# Antibody Fv substitutions against hydrogenase maturation factor HypA

The site on Desulfovibrio HypA poses a mixed chemical problem. A helical face places small and nonpolar residues beside a run of acidic and basic ones, and a neighbouring strand exposes its backbone, so one binder must accommodate hydrocarbon, charge and peptide groups at close quarters. Nothing here is measured in a laboratory: structures and outcomes alike are computed.

Target sequence: MHELALAQGMLDIATEELSRHNCKRLTLLRVNVGAMSGVVPECLDFAFSSLVQGTVHEGARLEIVKIPLKLKCICGEEFEADNGPFDLPACPKCGEVIGHRVLAGKEMQVDWIEGE

Starting Fv: VH: DVQLQESGPSLVKPSQTLSLTCSVTGDSVSSGRWSWIRKFPGNRLEYMGYVYIFDLSFYNPSLKSRISITRDTSKNQYYLDLNSVTTEDTATYYCANGDLEYWGQGTLVTVSA VL: DIVLTQSPATLSVTPGNSVSLSCRASQSVSNYLHWYQQKSHESPRLLIKYASTLVSGIPSRFSGSGSGTDFTLSINSVETEDFGMYFCQQSHNELQTFGGGTKLEIK

The two are predicted to dock like this:
Amino acid sequence: MHELALAQGMLDIATEELSRHNCKRLTLLRVNVGAMSGVVPECLDFAFSSLVQGTVHEGARLEIVKIPLKLKCICGEEFEADNGPFDLPACPKCGEVIGHRVLAGKEMQVDWIEGE
Amino acid sequence: DVQLQESGPSLVKPSQTLSLTCSVTGDSVSSGRWSWIRKFPGNRLEYMGYVYIFDLSFYNPSLKSRISITRDTSKNQYYLDLNSVTTEDTATYYCANGDLEYWGQGTLVTVSA
Amino acid sequence: DIVLTQSPATLSVTPGNSVSLSCRASQSVSNYLHWYQQKSHESPRLLIKYASTLVSGIPSRFSGSGSGTDFTLSINSVETEDFGMYFCQQSHNELQTFGGGTKLEIK
Repeated sequence: MHELALAQGMLDIATEELSRHNCKRLTLLRVNVGAMSGVVPECLDFAFSSLVQGTVHEGARLEIVKIPLKLKCICGEEFEADNGPFDLPACPKCGEVIGHRVLAGKEMQVDWIEGE
Repeated sequence: DVQLQESGPSLVKPSQTLSLTCSVTGDSVSSGRWSWIRKFPGNRLEYMGYVYIFDLSFYNPSLKSRISITRDTSKNQYYLDLNSVTTEDTATYYCANGDLEYWGQGTLVTVSA
Repeated sequence: DIVLTQSPATLSVTPGNSVSLSCRASQSVSNYLHWYQQKSHESPRLLIKYASTLVSGIPSRFSGSGSGTDFTLSINSVETEDFGMYFCQQSHNELQTFGGGTKLEIK
């Protein structure tokens, strides 16, 4: 399952950082998740909770920050689009619906780690 | 025998996006961390960030709104995109593995009008 | 951010003499401190990892010591190929940082 493997990768990053600081227990992990990342936030949250259950990290919070899609049209216009699975975002300046370059919205970033 | 090599343009205009490719041989970008570092005129080195498994990433907070590090496991390459560049982004850019033990040769990117 | 301060900025030495280069961290980095050599027009070369572990293939005249905030790179009997820039780097934090460098040059 993609979200379970992703949650494990996030936990790897967090626990390695905590170990370098002589912290034993994760309390908060904040991640940035893009609108075009293909990740379902609720599934990611469930997967994370399942991985920490029964470990020293039980009760750690996963904070998911959603990052909107930002595009650049071939005409040069930069714009944000809503994350609709079936929407083709049109450039607000020229109306073009294809060929846009993605400037933001594919993120899978670890932003903040807390532990004790 | 791990080798990394940067490629991309040497000149970029202000407000454009700087895009670089790192080609990796002797190891797979599908596992581990893969980093970008830059060296400014005057010998100051700056760690920019890495990409990890499942396209997880970490970015230097000073660059976070402008930087993207991605990978293509089928080509065994990873990439740097730095948006909205200014002349202050003029530097030699290096790709390196997660331990910073293996480095590319470096590529000078000049940002000027 | 962890600031690494290297001193001296420039060190002039006659080949055959021994030198020590200093790196001081603004806060403890435990032993997560590494040393690099960079010659003109080359990429950095890792010399010492984890404060004191000599990297395979690096001459034994190089050694590292220290922990916490104060670190030293020592070169016993400097050779002509040793001239160049030396950087320390910490990996204690996810945001890795580098020192400003020490230039080792021929006297």

Numbering is sequential along each chain, rather than following an antibody scheme. Binder residues are marked heavy or light, and all others belong to the target. At the start, CDR-H2 covers target Ala5 to Ile13 and pairs with the strand at Met108 and Val110. Heavy Arg33 forms a salt bridge with Glu16, and CDR-L3 meets Glu17, Arg20 and His21.

(1) Changing light His92 to Tyr and light Glu94 to Leu, both in CDR-L3, raises predicted affinity. Tyr92 keeps the backbone hydrogen bonds to target Arg20 and His21, lies against both residues and hydrogen-bonds to His21. Leu94 gives up a salt bridge with Arg20, but removes a negative charge beside Glu17 and reaches Ile113. Better packing and less repulsion may outweigh the lost bridge and the loss of heavy Tyr52's bond to Asp12. This mutant becomes the current lead.

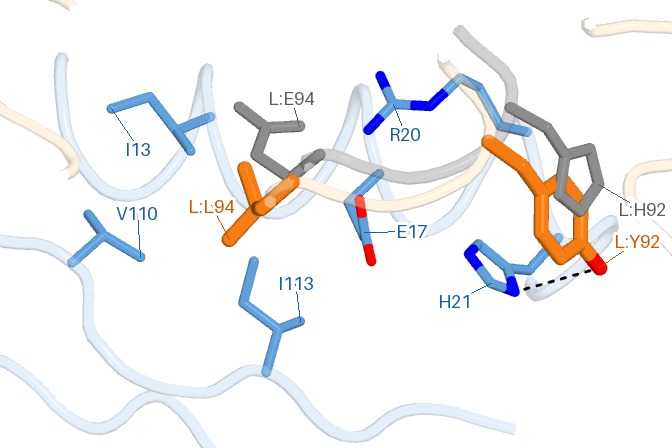
Light His92 to Tyr and Glu94 to Leu near target Glu17, Arg20, His21 and Ile113, with old side chains gray, new ones orange and target residues blue. Throughout, dashed lines are the polar contacts of just the one model drawn; some don't hold up in repeat predictions, and the text doesn't count them.

(2) With heavy Phe58 to Gln and light Ser91 to Tyr, the rank is essentially unchanged. Gln58 turns a marginal contact with target Val110 into a hydrogen bond to its backbone, and Tyr91 adds packing against Arg20. However, heavy Ser57 loses bonds to the Met108 and Val110 backbone, and heavy Tyr59 leaves Gln109. Gains and losses appear to cancel, and neither substitution is kept.

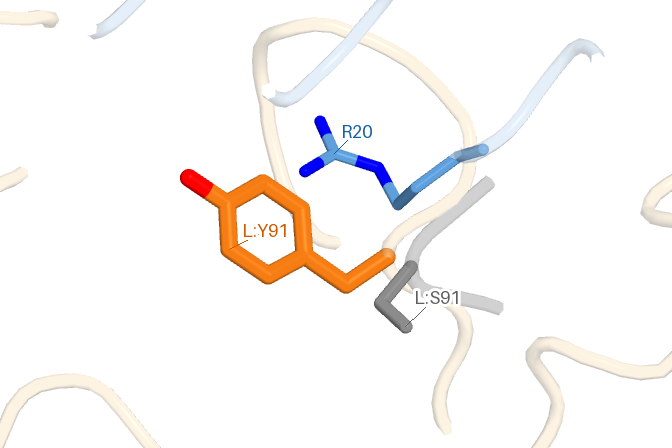
Light Ser91 to Tyr beside target Arg20.

(3) Heavy Phe54 to Glu with heavy Gly98 to Lys ranks higher. In CDR-H2, Glu54 retains the ring's contacts with target Ala5 and Leu6 and adds a hydrogen bond to His2, suiting a spot where nonpolar surface meets a polar group. Lys98, in CDR-H3, only brushes Glu16, although its charge is complementary. Heavy Tyr52 regains its Asp12 bond, while heavy Tyr50 and Ile53 settle against Ile13 and Gly9. Both substitutions are carried forward, their separate contributions unresolved.

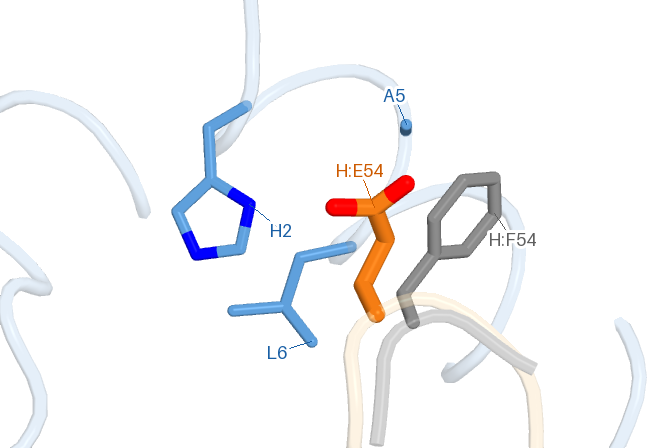
Heavy Phe54 to Glu beside target His2, Ala5 and Leu6.

(4) Heavy Tyr52 to Phe and light Leu94 to Val make predicted affinity fall sharply. Phe52 still covers target Gly9 and Ile13 but has no hydroxyl to offer Asp12. Val94 keeps the backbone bond to Glu17, while nearby light Tyr92 loses its bonds to His21. Weakened polar contacts in both chains may explain the drop, and the current lead stands.

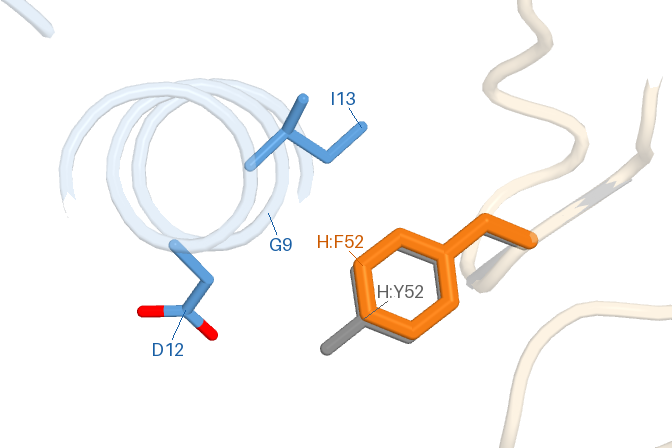
Heavy Tyr52 to Phe with target Gly9, Asp12 and Ile13.

(5) The mutant carrying heavy Leu56 to Tyr and light Tyr32 to Val ranks far lower and is discarded. It cannot be placed reliably on the target, so its contacts are unknown. In the current lead, Leu56 fills a nonpolar patch formed by target Leu6, Gly9, Met10, Ile13, Met108 and Val110, and Tyr32 of CDR-L1 rests against Arg20. Tyrosine may be too bulky for the patch, or valine too short to reach the arginine.

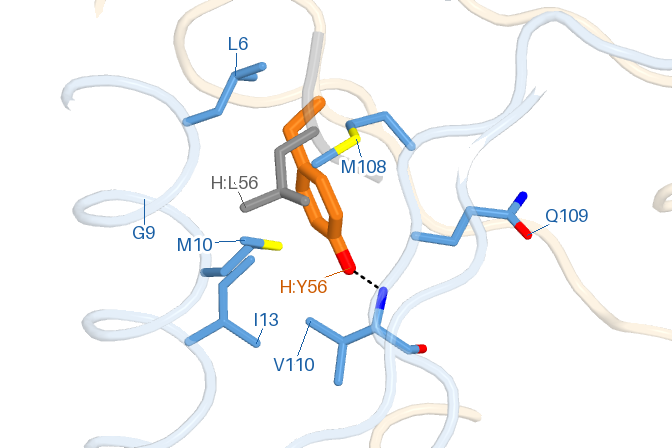
Heavy Leu56 to Tyr among target Leu6, Gly9, Met10, Ile13, Met108 and Val110.

(6) Predicted affinity rises with heavy Asp55 to Asn and light Asn93 to Asp. Heavy position 55 only grazes target Met108 in either form. Light Asp93 preserves the hydrogen bond to His21 but brings a like charge near Glu17, and heavy Leu56 loses contact with Leu6 and Val110. These contacts do not explain the gain. The mutant becomes the current lead.

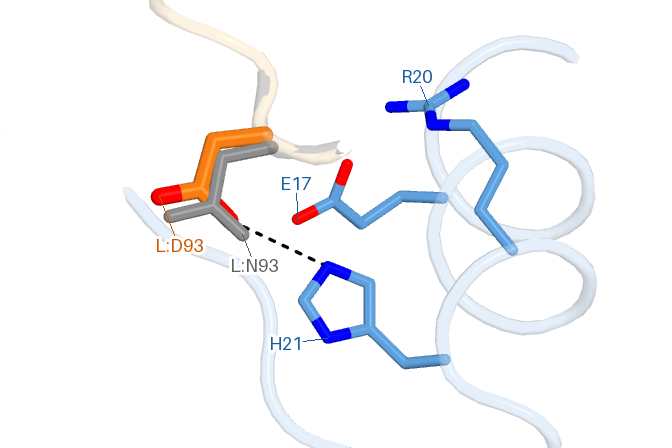
Light Asn93 to Asp near target Glu17, Arg20 and His21.

(7) Substituting heavy Arg33 to Leu and light Asp93 to Arg lowers predicted affinity steeply. Arg33, in CDR-H1, lies against target Ile13 and pairs with Glu16, whereas Leu33 makes no lasting contact. Arg93 removes the like charge beside Glu17 but merely rests against His21, without the hydrogen bond. Either lost polar interaction could be responsible, and the pair is dropped.

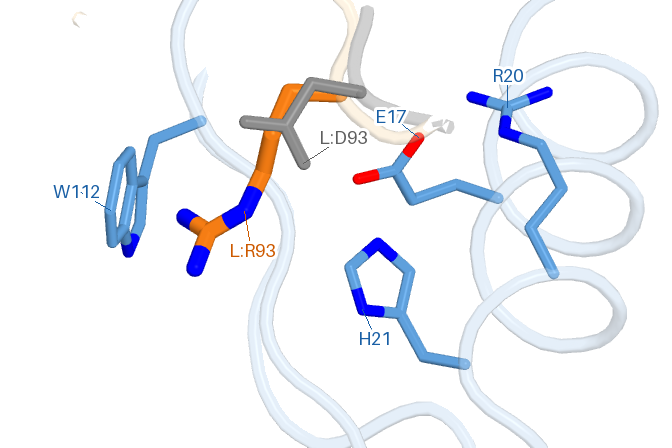
Light Asp93 to Arg near target Glu17, Arg20, His21 and Trp112.

(8) Heavy Glu54 to Gly, combined with light Asp93 to Asn, ranks lower. Without a side chain, Gly54 loses target His2 and Ala5 and scarcely reaches Leu6. Heavy Lys98 also loses the salt bridge it makes with Glu16 in the current lead. Since Asn93 still bonds to His21, the heavy-chain losses are a plausible cause, though the reversal at light 93 may contribute. Neither substitution is retained.

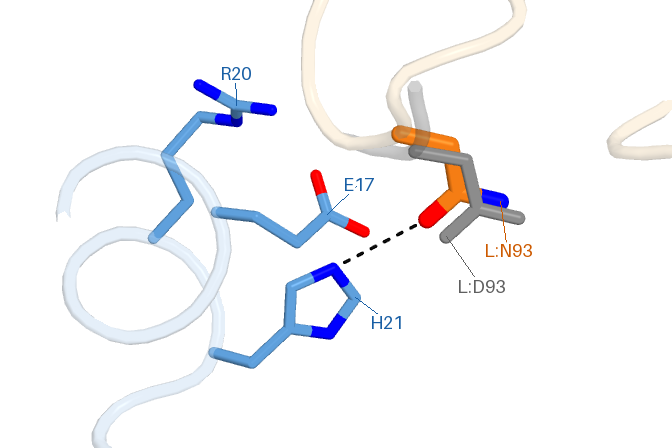
Light Asp93 to Asn beside target Glu17, Arg20 and His21.

(9) For heavy Ile53 to Leu with light Ser91 to Asp, the fall in predicted affinity is large. Ile53 sits against target Gly9, where the absence of a side chain allows close approach, but Leu53 only skims Ala5 and Gly9. Its neighbour, heavy Glu54, loses His2 and Ala5. Asp91 gains a salt bridge with Arg20, which apparently cannot offset a poorer CDR-H2 fit. The current lead is unchanged.

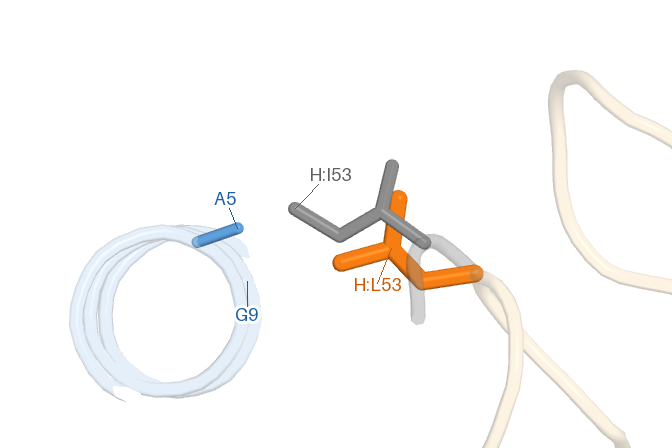
Heavy Ile53 to Leu with target Ala5 and Gly9.

(10) Heavy Leu56 to Gln and heavy Lys98 to Arg give a mutant that ranks much lower. Gln56 touches target Leu6 and Val110 instead of Gly9, Met10, Ile13 and Met108. Arg98 preserves the salt bridge with Glu16, while one between heavy Lys64 and Asp111 disappears. A polar amide in the nonpolar patch is the likelier liability, and both substitutions are set aside.

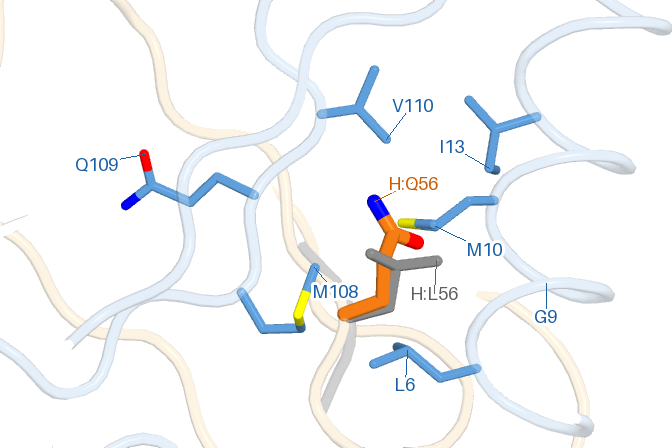
Heavy Leu56 to Gln among target Leu6, Gly9, Met10, Ile13, Met108 and Val110.

(11) With heavy Leu56 to Asp and light Ser91 to Thr, predicted affinity again falls far below that of the current lead, which stays. No dependable binding arrangement emerges. Ser91 had bonded to target Arg20 through a backbone contact, which threonine could in principle preserve. Aspartate, by contrast, would bury a charge among Met10, Ile13 and Met108. Every replacement of Leu56 tried accompanies a large loss, although each comes with a second substitution.

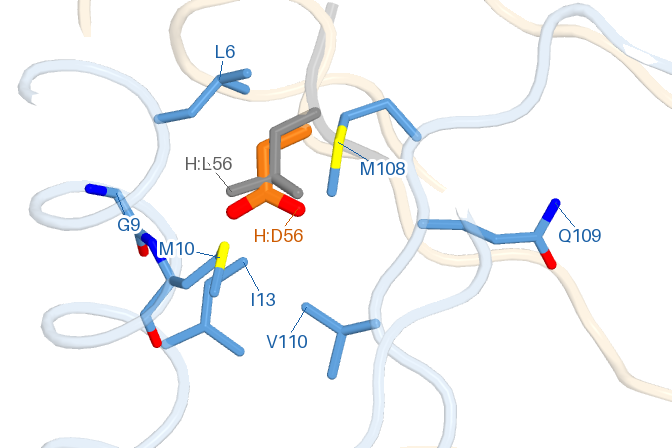
Heavy Leu56 to Asp, laid onto the earlier design's pose, with target Met10, Ile13, Met108 and Val110.

(12) Light Tyr92 to Phe and light Leu94 to Asn leave predicted affinity about level. Phe92 loses the side-chain hydrogen bond to target His21 but keeps the packing and backbone bonds with Arg20 and His21. Asn94 loses Ile113 yet still makes the backbone bond to Glu17. The ring and backbone contacts seem to matter more than the hydroxyl or the leucine's packing. The mutant is not adopted.

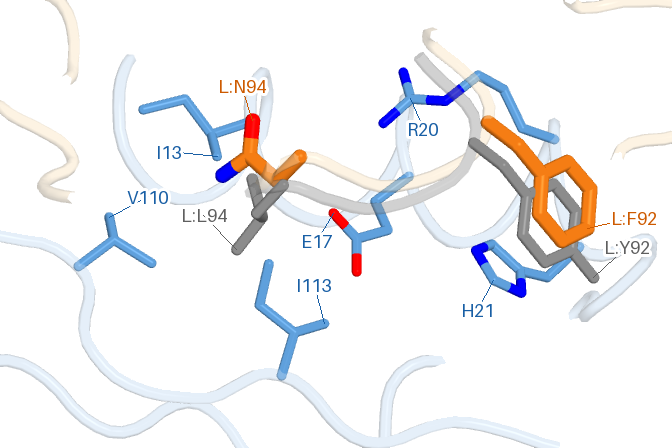
Light Tyr92 to Phe and Leu94 to Asn near target Glu17, Arg20, His21 and Ile113.

(13) The combination of heavy Tyr52 to Lys and light Asp93 to Tyr ranks far lower and is rejected. Lys52 stays against target Gly9 and Ile13 but, despite its opposite charge, does not replace the bond to Asp12. Tyr93 touches His21 without hydrogen-bonding to it, and heavy Arg33 comes near the like-charged Arg20. As in mutants 4 and 7, the loss of specific hydrogen bonds may contribute.

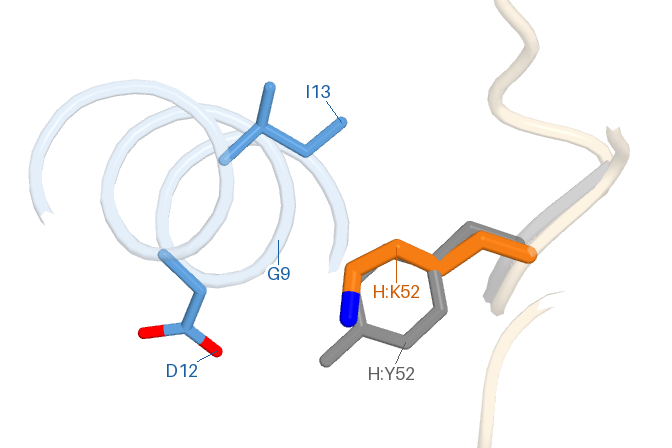
Heavy Tyr52 to Lys with target Gly9, Asp12 and Ile13.

(14) Predicted affinity rises when heavy Tyr50 to Phe is paired with heavy Tyr59 to Ser, both in CDR-H2. Phe50 keeps a ring against target Ile13, while the smaller Ser59 largely withdraws from Gln109. Heavy Leu56 regains Val110 and light Leu94 reaches Ile13, although heavy Ser57 loses a hydrogen bond to the Met108 backbone. Trimming these side chains may allow closer nonpolar packing. The mutant becomes the current lead.

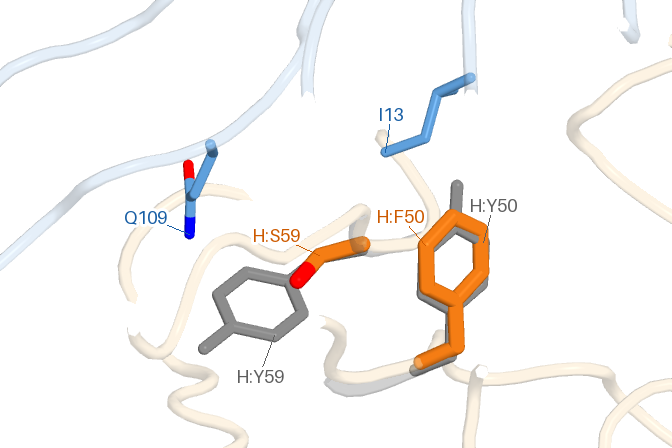
Heavy Tyr50 to Phe and Tyr59 to Ser with target Ile13 and Gln109.

(15) Heavy Ser57 to Thr with light Tyr92 to Phe produces no clear change in rank. Thr57 maintains the backbone pairing with target Met108 and Val110 and adds a hydrogen bond to the Met108 backbone. Phe92 again gives up the side-chain bond to His21 while keeping its other contacts. Both positions appear to tolerate these conservative substitutions, and the current lead remains.

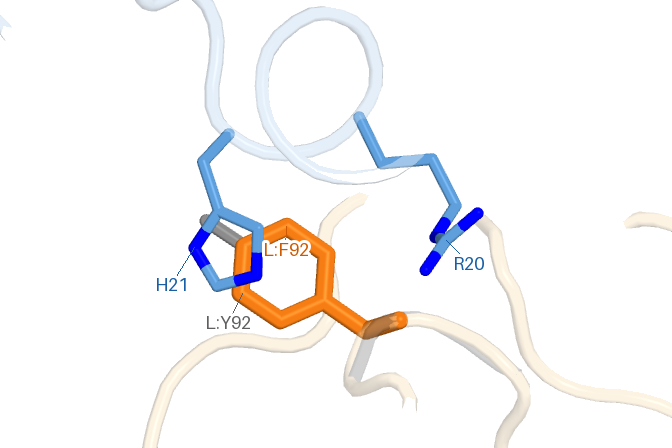
Light Tyr92 to Phe beside target Arg20 and His21.

The best design is mutant 14, which ranks far higher than the start and has a confidently predicted interface. It carries heavy Phe50, Glu54, Asn55, Ser59 and Lys98, with light Tyr92, Asp93 and Leu94.

Final Fv: VH: DVQLQESGPSLVKPSQTLSLTCSVTGDSVSSGRWSWIRKFPGNRLEYMGFVYIENLSFSNPSLKSRISITRDTSKNQYYLDLNSVTTEDTATYYCANKDLEYWGQGTLVTVSA VL: DIVLTQSPATLSVTPGNSVSLSCRASQSVSNYLHWYQQKSHESPRLLIKYASTLVSGIPSRFSGSGSGTDFTLSINSVETEDFGMYFCQQSYDLLQTFGGGTKLEIK

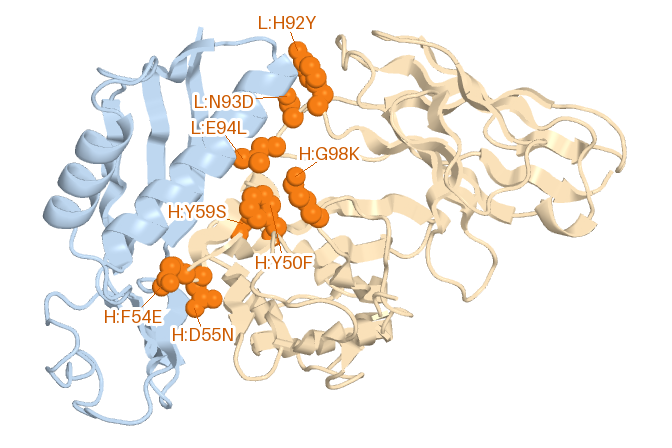
The final complex, with the target pale blue, the binder pale orange and side chains that differ from the start as orange spheres.

The predictions favor a nonpolar core bordered by well-placed polar groups, though paired substitutions make each preference an inference. In the heavy chain, Leu56 fills the patch between helix and strand, Ile53 fits against target Gly9, Phe50 covers Ile13, and the backbone at position 57 pairs with Met108 and Val110. Around this core, heavy Tyr52 offers a hydroxyl to Asp12, Glu54 reaches His2, and the positive Arg33 and Lys98 meet Glu16. In the light chain, the predictions favor aromatic rings at positions 32 and 92 against Arg20, a small hydrogen-bonding side chain at 93 for His21, and leucine or asparagine at 94 beside Glu17. They disfavor bulky, polar or charged replacements at heavy 56, reshaping heavy 53, removing the polar groups of heavy 33, 52 or 54, and large side chains at light 93. An added salt bridge at the edge is not expected to compensate for a disturbed core.